# Fitting a helical minibinder to a DUF4157 domain-containing protein

An arginine sits in a loop among aromatic side chains, a positive charge on a largely hydrophobic site. It belongs to the target, a DUF4157 domain-containing protein from Bacteroidota, whose sequence here may cover only one domain. The binder has 89 residues and meets the site with two helices.

Target sequence: MIVIVNKYFMRKGFAGITLWPFVILRNKGLKQDPVFLNHERIHYKQQAELLVIPFYIWYFLEFILKYAFYKDPYLTYRNLSFEREAYSHERDLAYCSKRKLWSFTRFLSRKA

Starting binder: SREFIRRVIDVLKKLIAFFKRMIREDRAELKRLRRMLKEAQSKSKSKKNKARIKLLKYRIRVIKAWLAVDKLMRAVNAILKAILEKILS

Here is the predicted structure of the unmutated complex.
Amino acid sequence: MIVIVNKYFMRKGFAGITLWPFVILRNKGLKQDPVFLNHERIHYKQQAELLVIPFYIWYFLEFILKYAFYKDPYLTYRNLSFEREAYSHERDLAYCSKRKLWSFTRFLSRKA
Amino acid sequence: SREFIRRVIDVLKKLIAFFKRMIREDRAELKRLRRMLKEAQSKSKSKKNKARIKLLKYRIRVIKAWLAVDKLMRAVNAILKAILEKILS
């Protein structure tokens, strides 16, 4: 995982983004936030196991389908399978070392 | 069901509108950056001004990349919407 700080790359409102094999951060202070970095490391694992491009296709399609259900973009975001996994485990700094393949699939349910 | 497909079409309409707005904002920022670059290039070649020119050129490349992404996303959503509309007809 290659961590880069670049505020000019980031679109407004984003603190960080995972673009395998890179994690791009808006500012240097985020490098010292272990929970934030762990959240992005979980996305790094999700992207790697889905061979990167299929991850983005799944993320996009899941967003559209869940948005049709939740009718709110933020609620939809928080309830994407990938985001549920990341938010559920971001405080467990050892999670990625013990994470099993396809762990995000346990979060595919529409139930919040 | 036909009702769920209609809901998905409504989401796609919202996403198309969002990316249309992003494209407009990207184009405006690109125009602004190009104007700033032209102005900087007309000034003396101090070390400070050369660094400013380099940063402006980088920012132009980044906004061009975002413009391309926003155009692609708008097109993908429009295609998905057209497919679903045919399914309902």

At the start, the binder's first helix lies against target I64, L65, Y67 and A68, and its D26 forms a salt bridge with that arginine, target R11. The second helix runs past target N6, Y8, F9 and R11 to reach F60.

All structures and binding effects here are computed, and would take experiments to confirm. Each step makes substitutions in the reference, meaning the best binder so far, and they carry forward only if the variant becomes the new reference.

## The target's helix and arginine loop

Is it worth changing V to I at position 8, M to W at position 22 and D to W at position 70? Probably, yes. A large gain in binding is predicted, and this variant becomes the reference.

Binder I8 rests against target I64 and L65, which the smaller valine only grazes. Binder W22 covers target R11 and F14, plausibly because a broad ring suits both a flat guanidinium group and an aromatic neighbour. Position 70 trades its salt bridge with R11 for packing, while binder E25 gains a bridge to the same arginine. No single substitution can take the credit.

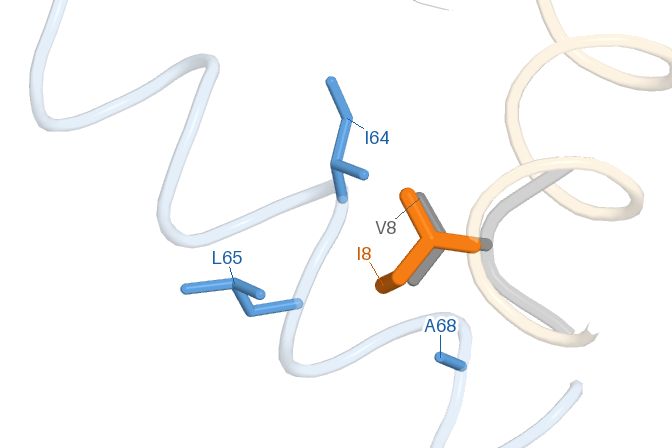
V to I at position 8 beside target I64, L65 and A68, with the old side chain gray, the new one orange and target residues blue. Each close-up shows one of several predicted models, with close polar atoms joined by dashes; the text goes by what most predictions agree on, which may be fewer bonds.

Do V to S at position 11 and E to D at position 25 weaken or strengthen the association? They are predicted to weaken it greatly. Binder S11 hydrogen-bonds to the backbone of target I64 and still meets Y67 and A68, but gives up valine's packing on I64. The shorter binder D25 loses the salt bridge to target R11. The new hydrogen bond apparently cannot repay these losses.

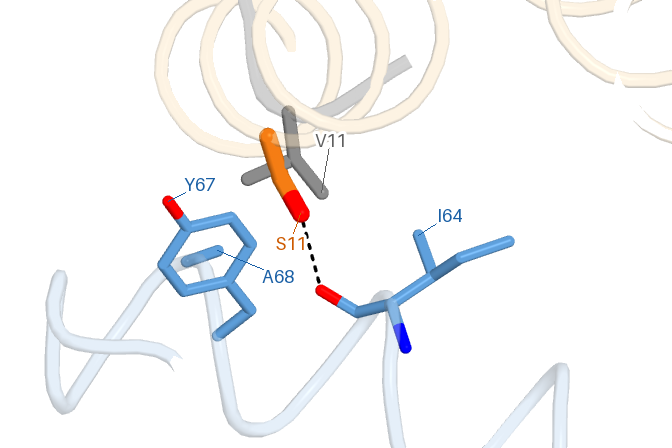
V to S at position 11, with target I64, Y67 and A68.

With E to D at position 25 and L to W at position 80, does the binder hold more tightly than the reference? No, predicted binding is weaker. Aspartate again falls short of bridging to target R11. Binder W80 loses leucine's contact with target F60, as does the unchanged binder V76, suggesting that tryptophan is too bulky here.

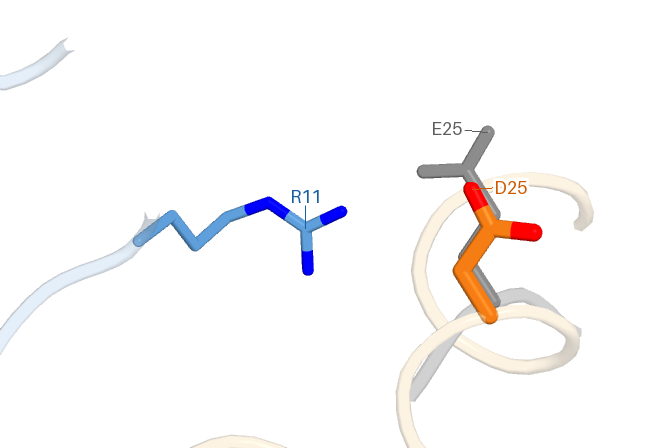
E to D at position 25, with target R11.

## Along the binder's second helix

In what direction, if any, do R to V at position 59 and L to M at position 80 move binding? Sharply downward, by prediction. In the reference, binder R59 lies against target Y8 and binder L80 against target F60. The variant cannot be placed reliably on the target, so there are no new contacts to explain the fall.

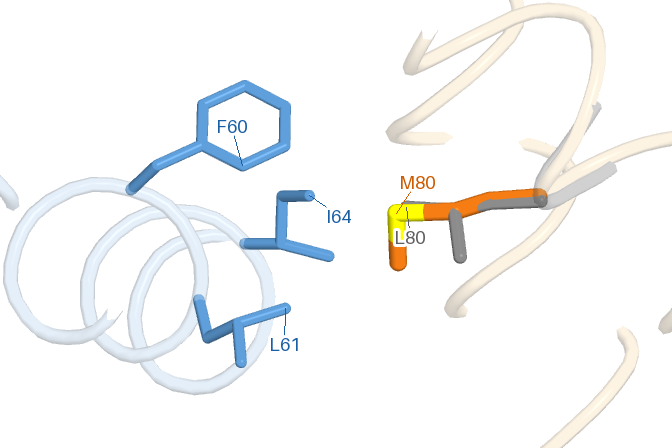
L to M at position 80, with target F60, L61 and I64.

Are I to R at position 63 and L to M at position 80 worth making? Probably, yes. Binding is predicted to improve, and both enter the reference.

Binder M80 keeps the contact with target F60. Position 63, previously without a steady partner, now brings a positive charge near target R11, so the contacts do not explain the gain. Since methionine is tolerated here, valine at 59 is the likelier cause of the previous step's loss.

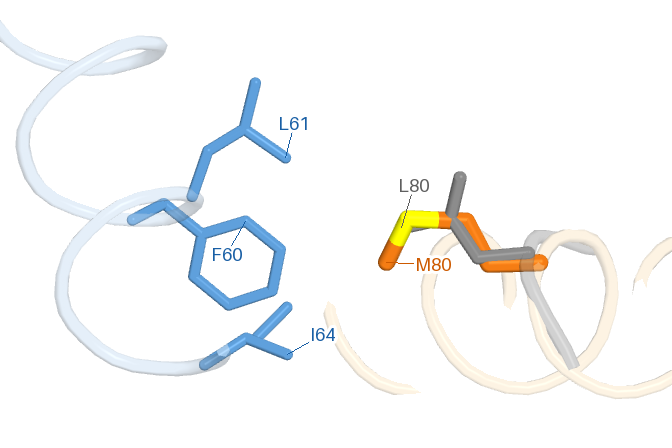
L to M at position 80, shown against target F60, L61 and I64.

## The hydrophobic face and its margins

Do V to I at position 11, L to A at position 15 and R to V at position 59 weaken or strengthen binding? The prediction is a severe weakening, with no dependable bound arrangement. In the reference, binder V11 and L15 both touch target I64. Alanine may leave a gap and isoleucine may crowd its neighbours, but valine at 59 is already suspect.

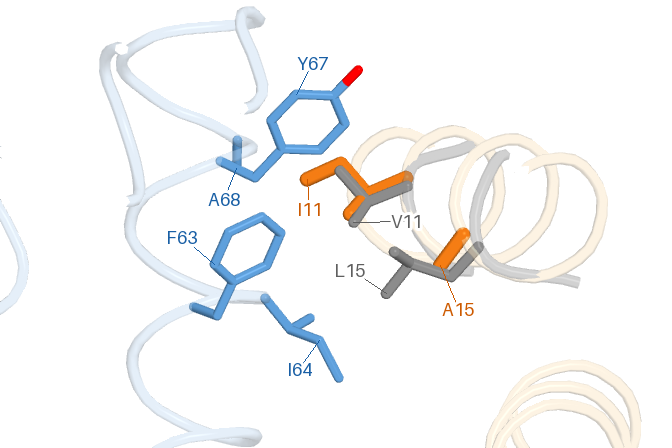
V to I at position 11 and L to A at position 15, with target F63, I64, Y67 and A68.

Does a variant with R to V at position 7, D to A at position 26 and L to K at position 55 bind more tightly? No, it is expected to bind far more weakly, and its placement is uncertain. In the reference, binder R7 hydrogen-bonds to the backbone of target A68, D26 pairs with target R11, and L55 leans on target Y8. Alanine cannot form that salt bridge, which may be part of the cost.

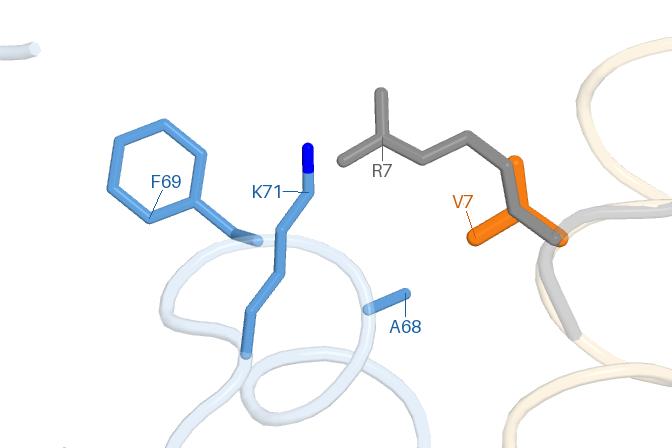
R to V at position 7, with the variant laid onto the reference's pose beside target A68, F69 and K71.

Which way, if at all, do R to V at position 7 and M to Q at position 73 shift binding? Steeply downward in the model. Binder V7 touches target A68 and removes a like charge near target K71, but the backbone hydrogen bond goes, and binder I8 slips off target L65. Binder Q73 meets target F60 more fully than methionine does, though a polar amide may suit that ring poorly.

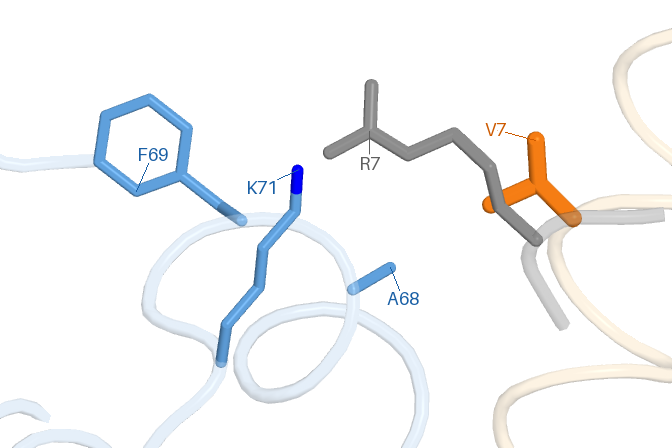
R to V at position 7, with target A68, F69 and K71.

Is there anything to gain from A to K at position 51 and A to T at position 75? Not for binding, where essentially no change is expected, so the reference stays. Neither position has a steady target contact before or after, which probably explains the tolerance.

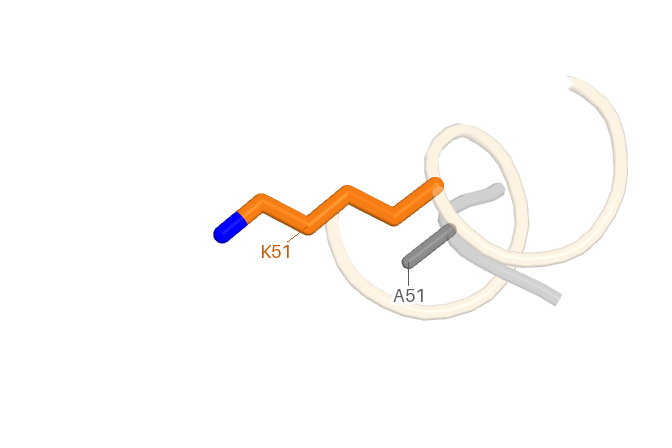
A to K at position 51, with no target residue close enough to draw.

## Around the target's aromatic rings

Do W to A at position 22 and W to Q at position 70 loosen or tighten the association? They are predicted to loosen it greatly, leaving no trustworthy model of the complex. In the reference, binder W22 lies across target R11 and F14, while W70 only brushes the arginine. That makes the ring at 22 the likelier loss, although this step does not separate the two.

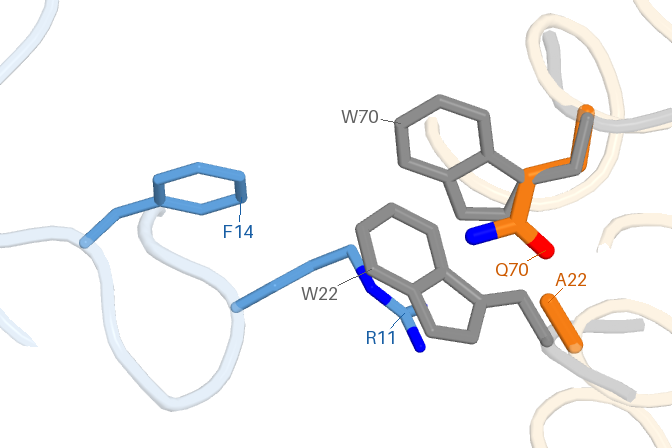
W to A at position 22 and W to Q at position 70, with target R11 and F14.

With L to F at position 15 and N to T at position 77, is binding tighter than in the reference? Yes, it is predicted to be tighter, and this variant takes over as the reference.

Where leucine meets only target I64, binder F15 also reaches target F60 and F63, and binder F19 now settles on F60 too. Binder T77 has less contact with F60 than asparagine does, and binder M80 stops packing there. The first helix's added aromatic contacts plausibly outweigh what the second helix gives up.

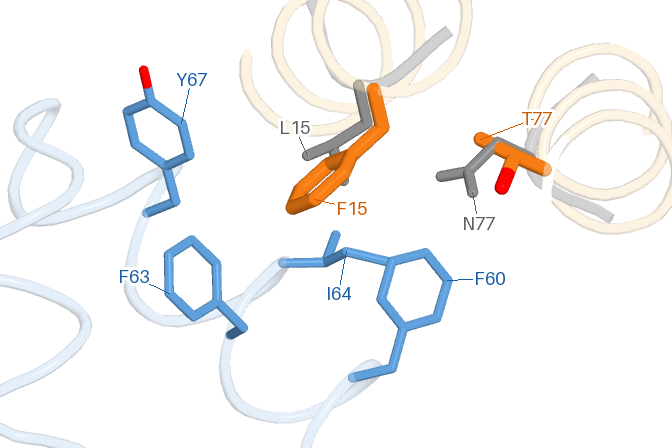
L to F at position 15 and N to T at position 77, with target F60, F63, I64 and Y67.

In what direction, if any, does binding move with L to I at position 12, E to N at position 25 and L to A at position 55? Far downward, the prediction says. Binder I12 still meets target I64. However, neutral N25 cannot form a salt bridge with target R11, and little A55 no longer reaches target Y8, so these two seem the likelier causes.

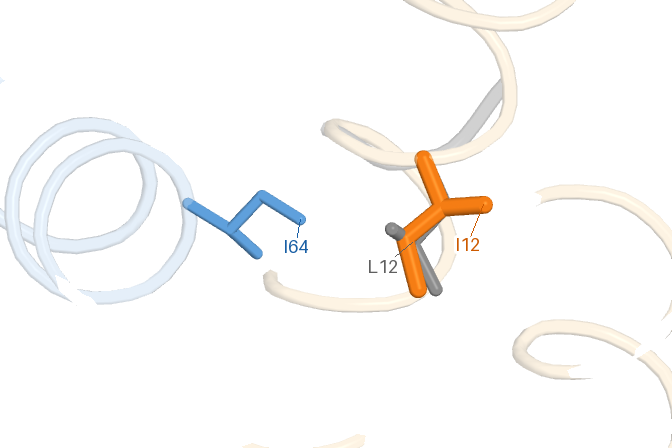
L to I at position 12, with target I64.

Would R to K at position 7, W to Q at position 22 and R to K at position 59 pay off? Probably not, as binding is predicted to fall sharply. Binder K7 has no lasting contact, while K59 stays on target Y8. Binder Q22 hydrogen-bonds to target R11 but lacks tryptophan's packing on R11 and F14, and binder E25 loses its salt bridge. A polar contact seems a poor replacement for the ring.

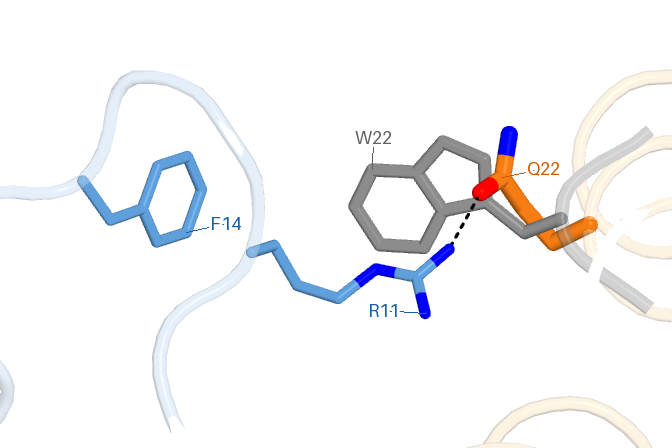
W to Q at position 22, with target R11 and F14.

## Along the target's loop

Do F to D at position 19, R to P at position 59 and R to L at position 63 weaken or strengthen the association? They weaken it greatly in the prediction, and no reliable placement emerges. Leucine removes a like charge near target R11. Against that, aspartate puts a charge where binder F19 meets target F60, and proline may distort the binder helix beside target Y8.

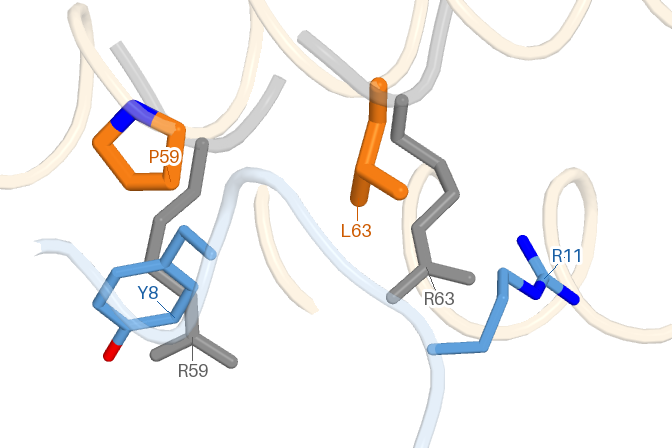
R to P at position 59 and R to L at position 63, with target Y8 and R11.

Does the binder grip more tightly with W to A at position 22 and V to N at position 62? No, computed binding is much weaker. Binder N62 keeps valine's contact with target F9 and adds hydrogen bonds to the backbone of target Y8 and F9. Binder A22, however, scarcely reaches target R11 and leaves F14, again suggesting that the large ring matters.

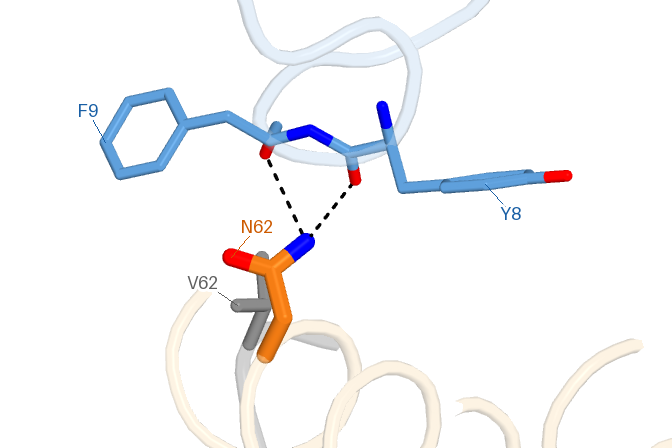
V to N at position 62, with target Y8 and F9.

Where, if anywhere, do D to E at position 26 and L to V at position 55 take binding? Downward, according to the model. Binder E26 preserves the salt bridge with target R11, and binder R63 gains a hydrogen bond to the backbone of target F9. The shorter V55 only skims target Y8, a plausible cost that agrees with the earlier alanine variant.

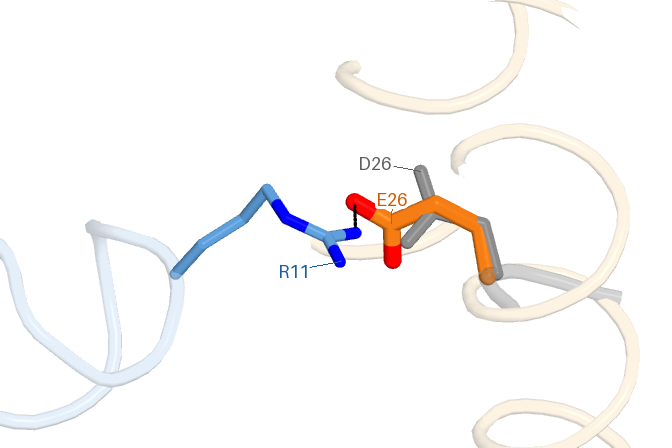
D to E at position 26, with target R11.

## Across both binder helices

Is it worthwhile to change I to V at position 8, F to L at position 15 and W to M at position 22? Probably not, since a fall in binding is predicted. All three restore starting residues. Binder V8 retreats from target L65, L15 keeps target F60 and I64 but loses F63, and M22 keeps target R11 but loses F14. The smaller side chains appear to fill the interface less well.

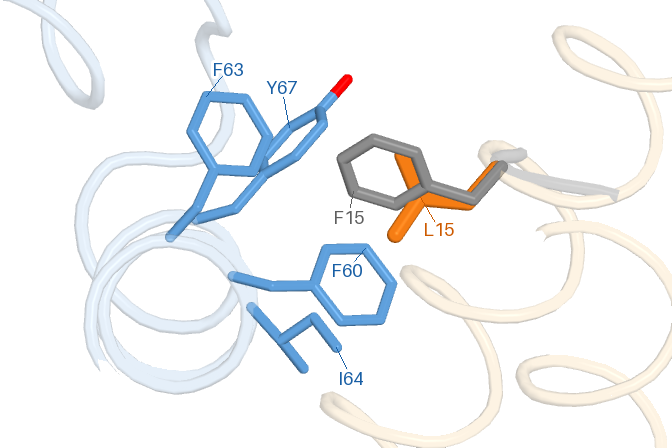
F to L at position 15, with target F60, F63, I64 and Y67.

Is the association weakened or strengthened by I to L at position 8, W to E at position 22 and R to F at position 59? Greatly weakened, by prediction. The replaced side chains meet target L65, the R11 and F14 pair, and Y8, respectively. Glutamate might in principle pair with R11, and phenylalanine stack on Y8, but the complex is too uncertain to show either.

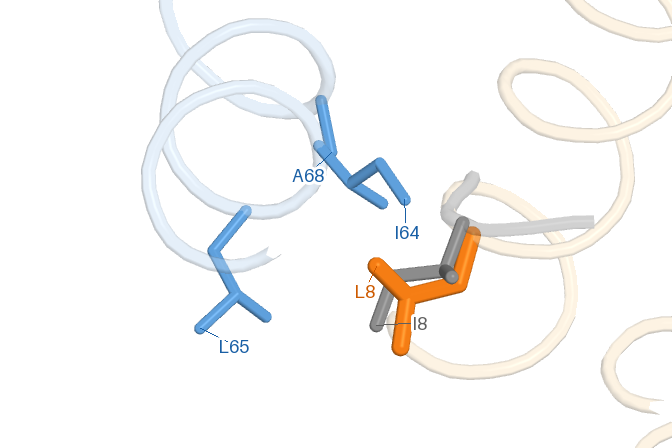
I to L at position 8, with target I64, L65 and A68.

In what direction, if any, would R to M at position 59 and T to F at position 77 move binding? Strongly downward in the computation, again without a dependable placement. Methionine removes the charged group from a side chain resting on target Y8. Phenylalanine adds bulk where threonine lightly touches target F60, and either substitution could be responsible.

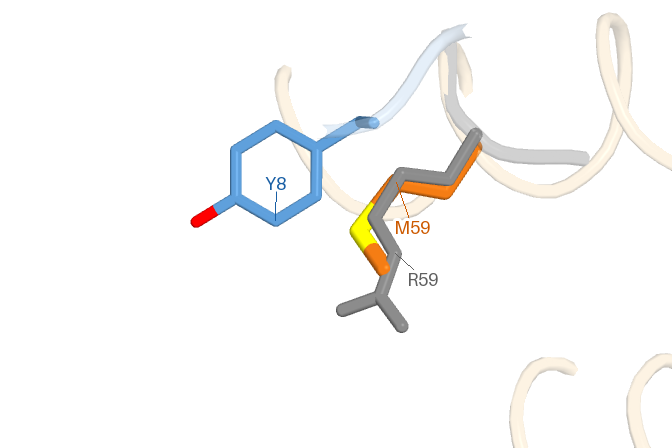
R to M at position 59, with target Y8.

## The whole interface

The best design overall is the reference established by the substitutions at positions 15 and 77. It differs from the start by I8, F15, W22, R63, W70, T77 and M80, and is predicted to bind far better.

Final binder: SREFIRRIIDVLKKFIAFFKRWIREDRAELKRLRRMLKEAQSKSKSKKNKARIKLLKYRIRVRKAWLAVWKLMRAVTAIMKAILEKILS

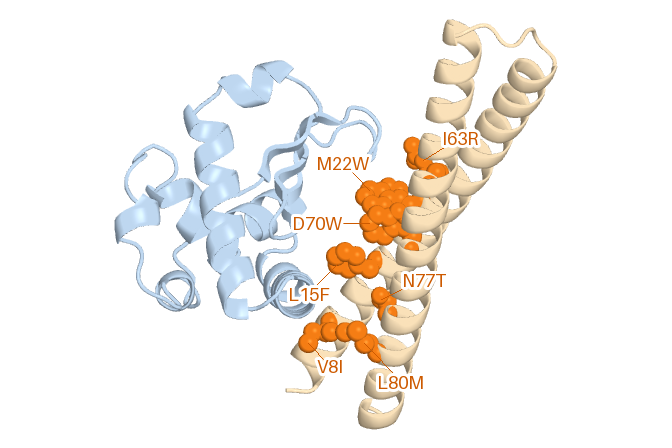
The whole final complex, with the target pale blue, the binder pale orange and side chains that differ from the start as orange spheres.

Against the target's helix, from F60 to A68, the predictions favor a continuous hydrophobic surface. The binder supplies aliphatic I8, V11 and L12, aromatic F15 and F19, and M73 from its second helix. At the edge, they favor keeping binder R7 despite the nearby target K71.

Around target R11, they favor a broad ring with acids beside it. Binder W22 covers the arginine and target F14, while binder E25 and D26 form salt bridges, with glutamate's reach needed at 25. At target Y8, they favor binder L55 and R59, alongside Y58 on target N6 and V62 and W66 on target F9. Every variant replacing R59 is predicted to bind much more weakly, and only the one with lysine keeps a reliable placement, hinting that a long, positive side chain suits the tyrosine.

Because substitutions always come in groups, these preferences are inferences. Taken together, the predictions advise against shrinking binder positions 15, 22 or 55, shortening or neutralizing the acids, placing tryptophan at 80, and exchanging hydrophobic packing for polar groups, even ones that add a hydrogen bond.